Researcher: This site mixes a strand whose backbone needs hydrogen-bond partners with greasy leucines and polar side chains, all of which a binder must accommodate. The target is a Rho termination factor-like N-terminal domain-containing protein from Bacillales.

Its sequence: MPMFTANSYLSHKGSLVEPGADVELTEEQAKHLGDKVTPHAAAPEKPLEEKTVAELKAEAKQLEIEGYNDLKKDELVKAISESQK

The starting 94-residue minibinder: SKSLKERVREKFNKLRGKLSKVELFVQFLMIFIYELAEEHDFVLSFDYDRLRREPTNKVIEEEFDNVYNQVKDQIGPKEEILDAIEEQKKIILQ

Here is the predicted structure of the unmutated complex.
Amino acid sequence: MPMFTANSYLSHKGSLVEPGADVELTEEQAKHLGDKVTPHAAAPEKPLEEKTVAELKAEAKQLEIEGYNDLKKDELVKAISESQK
Amino acid sequence: SKSLKERVREKFNKLRGKLSKVELFVQFLMIFIYELAEEHDFVLSFDYDRLRREPTNKVIEEEFDNVYNQVKDQIGPKEEILDAIEEQKKIILQ
Repeated sequence: MPMFTANSYLSHKGSLVEPGADVELTEEQAKHLGDKVTPHAAAPEKPLEEKTVAELKAEAKQLEIEGYNDLKKDELVKAISESQK
Repeated sequence: SKSLKERVREKFNKLRGKLSKVELFVQFLMIFIYELAEEHDFVLSFDYDRLRREPTNKVIEEEFDNVYNQVKDQIGPKEEILDAIEEQKKIILQ
């Protein structure tokens, strides 16, 4: 079951969840909460420009960007940003 | 056996004379969700910071309405459940 970080106070299973706390939610529960939670997989990321080339290539691979292995850092940042629009 | 309203009332009785309206609202949410947990696995958000900063009947009523809408959105117009929220709103805000 996915982990999220609460961005607000939540009432979950009869307990108070404070902002910043970790909470286990189904995808459907998280969908209803919207911006009130942040997935751990999408927890605050450093800006693309601050990531290493290795990290950027892993993201490009995940996004199925062709030729990502041959791209320089600037090119990787641009390609990833354009893919996510 | 006991209805949702009766179960909430029973747990709430000891708290009413000891807590502020905002504290009662929070305890209502904890008790309410606990009583529903076996049948309805849902989660609610609320603005506790605003409630503590501005503990007026208007702000508390707005948060009750926020909770009402979240419950309705997640499980539909379940009259018994929505009525329990309205009952506690009336009791706490009177």

Modeller: The structures and binding effects, however plausible, are computed rather than measured. At the start, binder loop residues L44 and F46 pair backbone to backbone with target S11 and Y9, while the binder's second helix lies across the target from S11 to L16.

Researcher: Does the I33->T variant hold the target more tightly?

Modeller: Seemingly yes; its predicted grip tightens. In the second helix, isoleucine rests against target K13 and G14. Threonine instead hydrogen-bonds to target S11 and the G14 backbone, so its hydroxyl probably satisfies polar groups that a hydrocarbon cannot. Binder A37 also meets target K13, and binder D41 gains a salt bridge to that lysine and a hydrogen bond to target H12. This variant becomes the template.

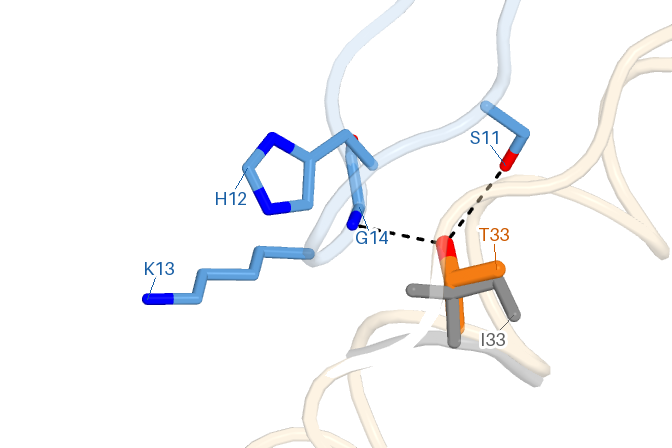
I33->T beside target S11, H12, K13 and G14, with the old side chain gray, the new one orange and target residues blue. Here and below, any dashes link polar atoms that lie close in one sampled model; the text goes by what most predictions agree on, which may be fewer bonds.

Researcher: Does F42->V gain or lose affinity against that template?

Modeller: It gains predicted affinity. Either side chain at this loop position only grazes the target, but binder Y34 and D41 now lean on target K13, and binder V43 reaches target L25. The smaller residue may let the loop settle better. The template takes V42.

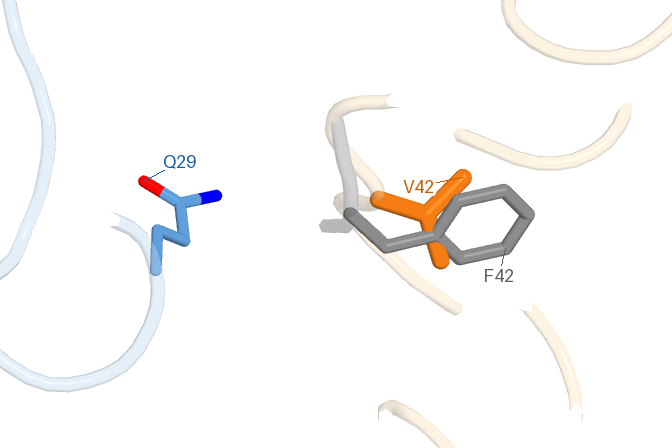
F42->V with target Q29.

Researcher: Does F46->Q make this a better binder?

Modeller: No, a worse one in the prediction. The loop phenylalanine nestles against target Y9, L10 and L16. Glutamine keeps the Y9 contacts and hydrogen-bonds to target S11, but leaves the leucines, while binder L29 and T33 lose their hydrogen bonds to S11. The amide may be competing for that serine as well as giving up hydrophobic contact. F46 stays.

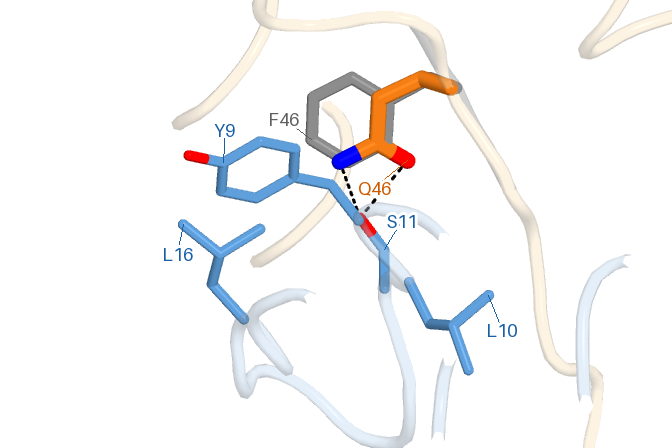
F46->Q among target Y9, L10, S11 and L16.

Researcher: Before I order S45->Q, does it hurt binding?

Modeller: No, it is predicted to be essentially neutral. The loop serine only skims the target, whereas glutamine hydrogen-bonds to target S8 and lies against L10 and K36. Binder Y34 loses target K13. The new contacts may merely offset that loss and the cost of ordering a longer side chain. S45 stays.

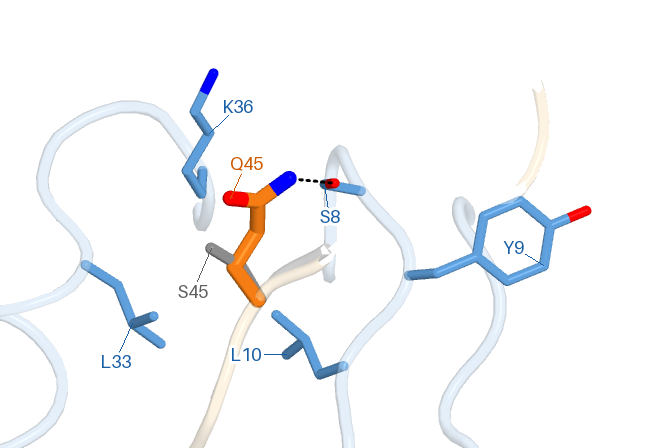
S45->Q near target S8, Y9, L10, L33 and K36.

Researcher: F12->M/D41->P: good idea or bad?

Modeller: Good idea; computed affinity rises. Position 12, in the first helix, has no steady target contact either way. In the loop, aspartate hydrogen-bonds to target H12 and Q29 and forms a salt bridge with K13, while proline just brushes Q29. Binder M30 trades packing against target S11 for a backbone hydrogen bond, and binder Y34 leaves target K13. These contacts do not readily explain the gain. Proline might stiffen the loop, but neither substitution can be credited alone. Both enter the template.

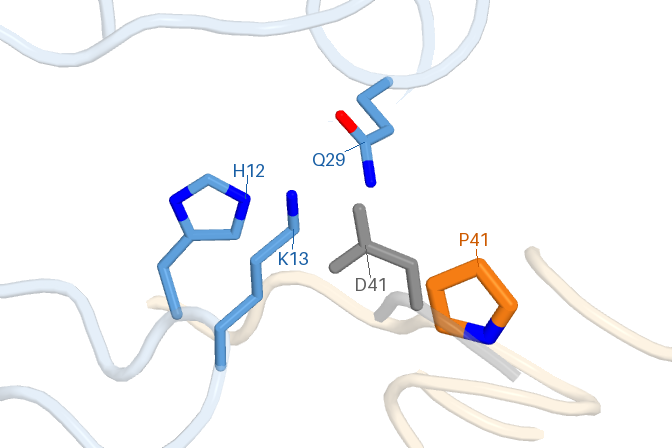
D41->P with target H12, K13 and Q29.

Researcher: On this template, does F46->Q hold on more tightly?

Modeller: Seemingly not; the modelled grip loosens. Glutamine again exchanges target L10 and L16 for a hydrogen bond to S11, and binder L29, M30 and T33 lose theirs to that serine. The same result on different templates suggests that an amide suits this position poorly. F46 remains.

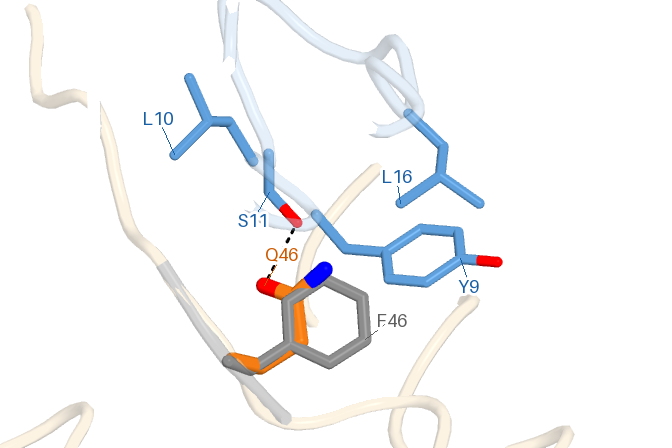
F46->Q beside target Y9, L10, S11 and L16.

Researcher: Does F46->L gain or lose affinity?

Modeller: Neither; predicted affinity is conserved. Leucine preserves the backbone pairing and still touches target Y9 and L10. It falls short of target L16, which binder V26 and Y48 now contact. Set beside glutamine, this suggests that hydrophobic character matters more here than an aromatic ring. The template is unchanged.

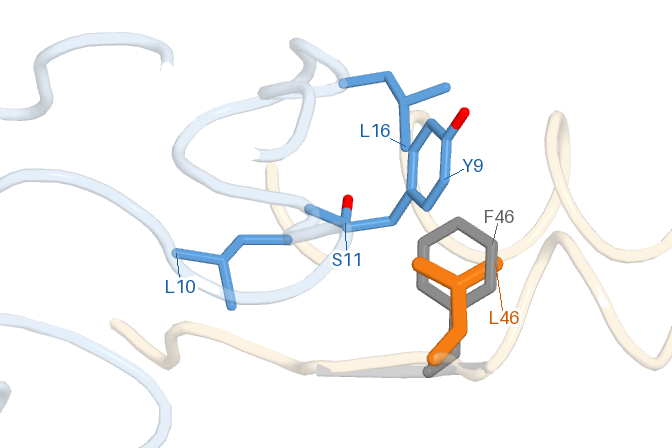
F46->L among target Y9, L10, S11 and L16.

Researcher: Does K14->E make a better binder?

Modeller: No, it is predicted to be no different. Neither residue at this first-helix position steadily touches the target, which probably explains why reversing the charge matters little. The binder keeps K14.

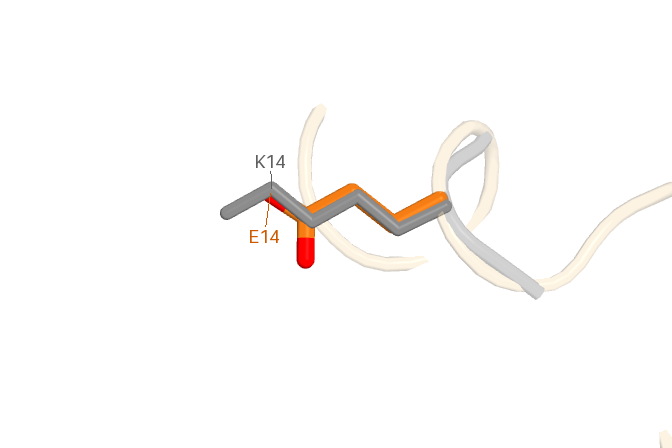
K14->E, with no target residue close enough to draw.

Researcher: Before R52->K goes on the order sheet, does binding suffer?

Modeller: No, the computed effect is essentially neutral. Arginine, in the third helix, hydrogen-bonds to target Y9, and the shorter lysine hardly reaches it. That bond appears dispensable, perhaps because water can replace it. R52 stays.

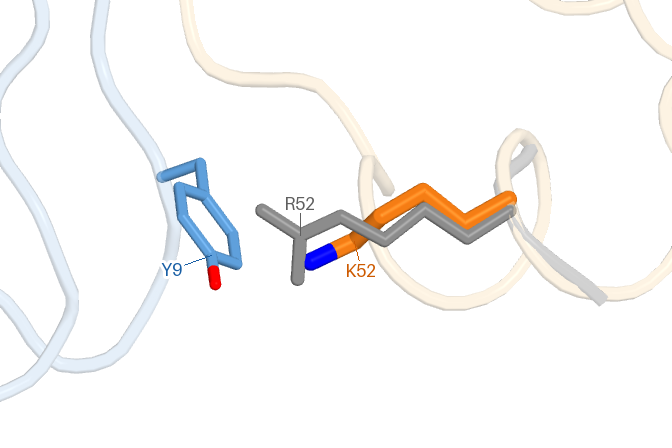
R52->K beside target Y9.

Researcher: Is T33->Y a good or bad idea for binding?

Modeller: Bad idea; predicted binding drops sharply. Tyrosine lies against target K13 and G14 without threonine's hydrogen bonds to S11 and G14. Binder L29 and M30 still touch target S11 but lose their backbone hydrogen bonds to it, and M30 leaves target L16. The ring probably carries its hydroxyl too far out and disturbs the seating of the helix. T33 stays.

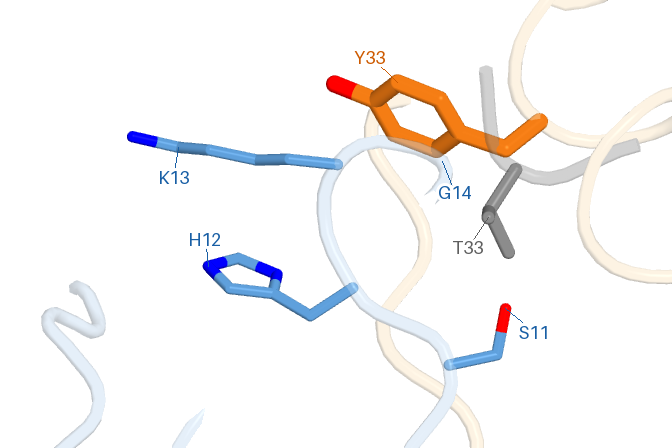
T33->Y with target S11, H12, K13 and G14.

Researcher: Does the A37->S variant grip more tightly?

Modeller: Seemingly not; its modelled grip stays similar. Both small side chains sit against target K13 from the second helix, and the added hydroxyl finds no hydrogen bond on the target. Binder S45 picks up target K36 without evident benefit. The template keeps A37.

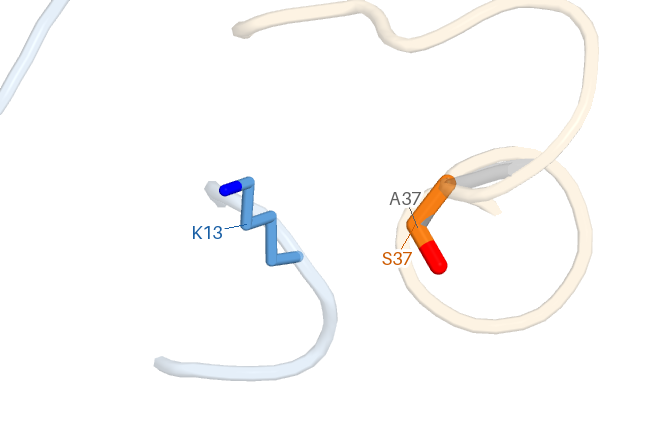
A37->S next to target K13.

Researcher: Does Q74->Y raise or lower affinity?

Modeller: Neither; affinity is expected to hold. Glutamine, in the fourth helix, touches target H32, and tyrosine extends that contact to target Q29. Among other shifts, binder P41 gains a backbone hydrogen bond to target Q29, while binder A37 loses target K13. Extra surface here seems to buy little, so Q74 stays.

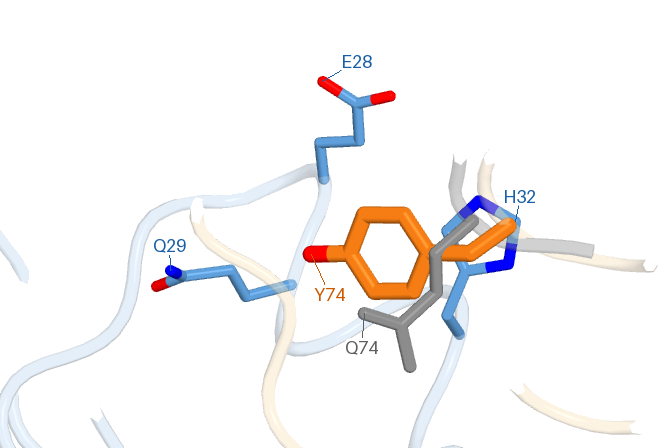
Q74->Y near target E28, Q29 and H32.

Researcher: Is S45->N/Q74->R a better binder?

Modeller: No, the prediction is much the same. Asparagine settles against target K36, which serine only grazes, and arginine touches target H32 as glutamine does. Neither new side chain hydrogen-bonds to the target. Both positions look tolerant, though a pair can hide opposing effects. Neither substitution is kept.

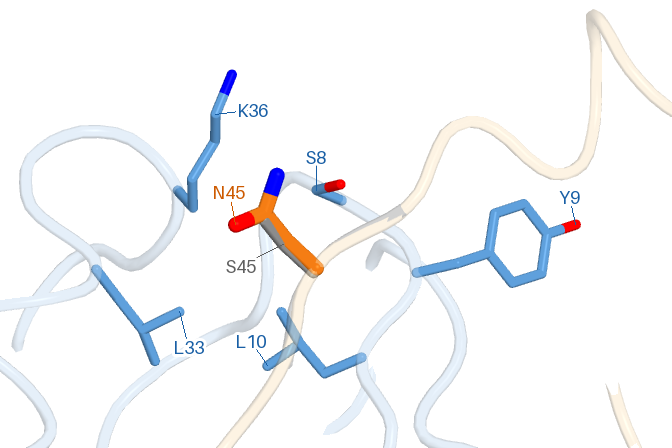
S45->N with target S8, Y9, L10, L33 and K36.

Researcher: Before I order T33->L, does it harm binding?

Modeller: Yes, predicted binding suffers badly. Leucine still touches target S11, but its side chain cannot hydrogen-bond to that serine or to target G14. Binder M30 loses its backbone hydrogen bond to S11, and binder A37 and V43 lose target K13 and L10, respectively. Together with isoleucine and tyrosine, this points to a need for a compact polar side chain. T33 remains.

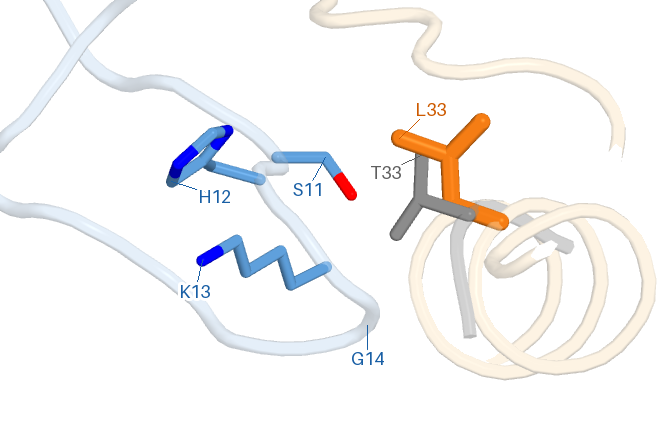
T33->L beside target S11, H12, K13 and G14.

Researcher: K58->E/P77->N: good idea or bad?

Modeller: Neither, really; computed binding holds steady. Binder position 58, in the fourth helix, and position 77, in a loop, make no lasting target contact before or after, so the interface probably feels little of either change. The template stands.

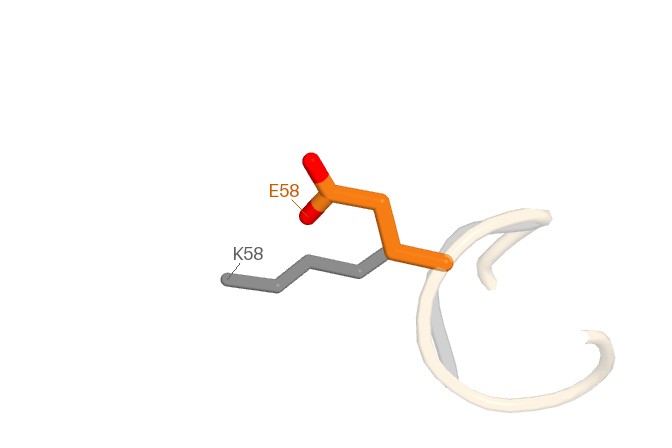
K58->E, with no target residue near enough to show.

Researcher: Does Q74->N hold the target more tightly?

Modeller: Seemingly not; the predicted grip is similar. The shorter amide still reaches target H32. Binder P41 and Y48 gain contacts with target Q29 and L16, respectively, while binder A37 loses target K13. Side-chain length appears unimportant here, and Q74 stays.

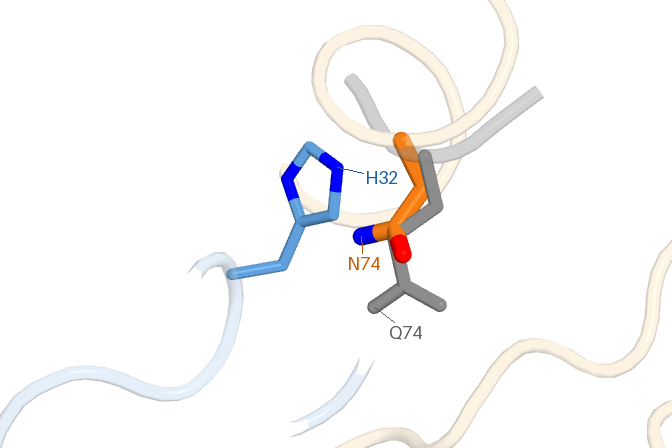
Q74->N next to target H32.

Researcher: Which design ranks best overall?

Modeller: The F12->M/I33->T/D41->P/F42->V variant, which is predicted to bind far better than the start and has a confidently modelled interface.

Its sequence: SKSLKERVREKMNKLRGKLSKVELFVQFLMIFTYELAEEHPVVLSFDYDRLRREPTNKVIEEEFDNVYNQVKDQIGPKEEILDAIEEQKKIILQ

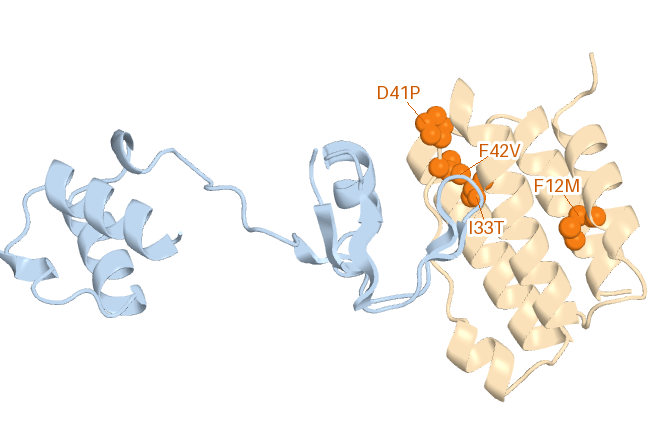
The whole final complex, with the target pale blue, the binder pale orange and side chains that differ from the start as orange spheres.

Researcher: What does this target want from a binder?

Modeller: The predictions favor hydrogen bonds organized around target S11, with hydrophobic contact alongside. Binder L44 and F46 pair with the target backbone, binder L29 and M30 make backbone hydrogen bonds to S11, and the compact hydroxyl side chain of binder T33 links target S11 and G14. Binder V43 covers target L10, L25 and L33, and binder position 46 does best with a hydrophobe, either phenylalanine or leucine.

Elsewhere in the binder, the predictions prefer valine to phenylalanine at 42 and support M12 and P41 as a pair. Positions 37, 45, 52 and 74 tolerate the substitutions tried, without gain. They argue against glutamine at 46 and, most strongly, against bulky or purely hydrocarbon side chains at 33, changes that all come with lost hydrogen bonds to target S11.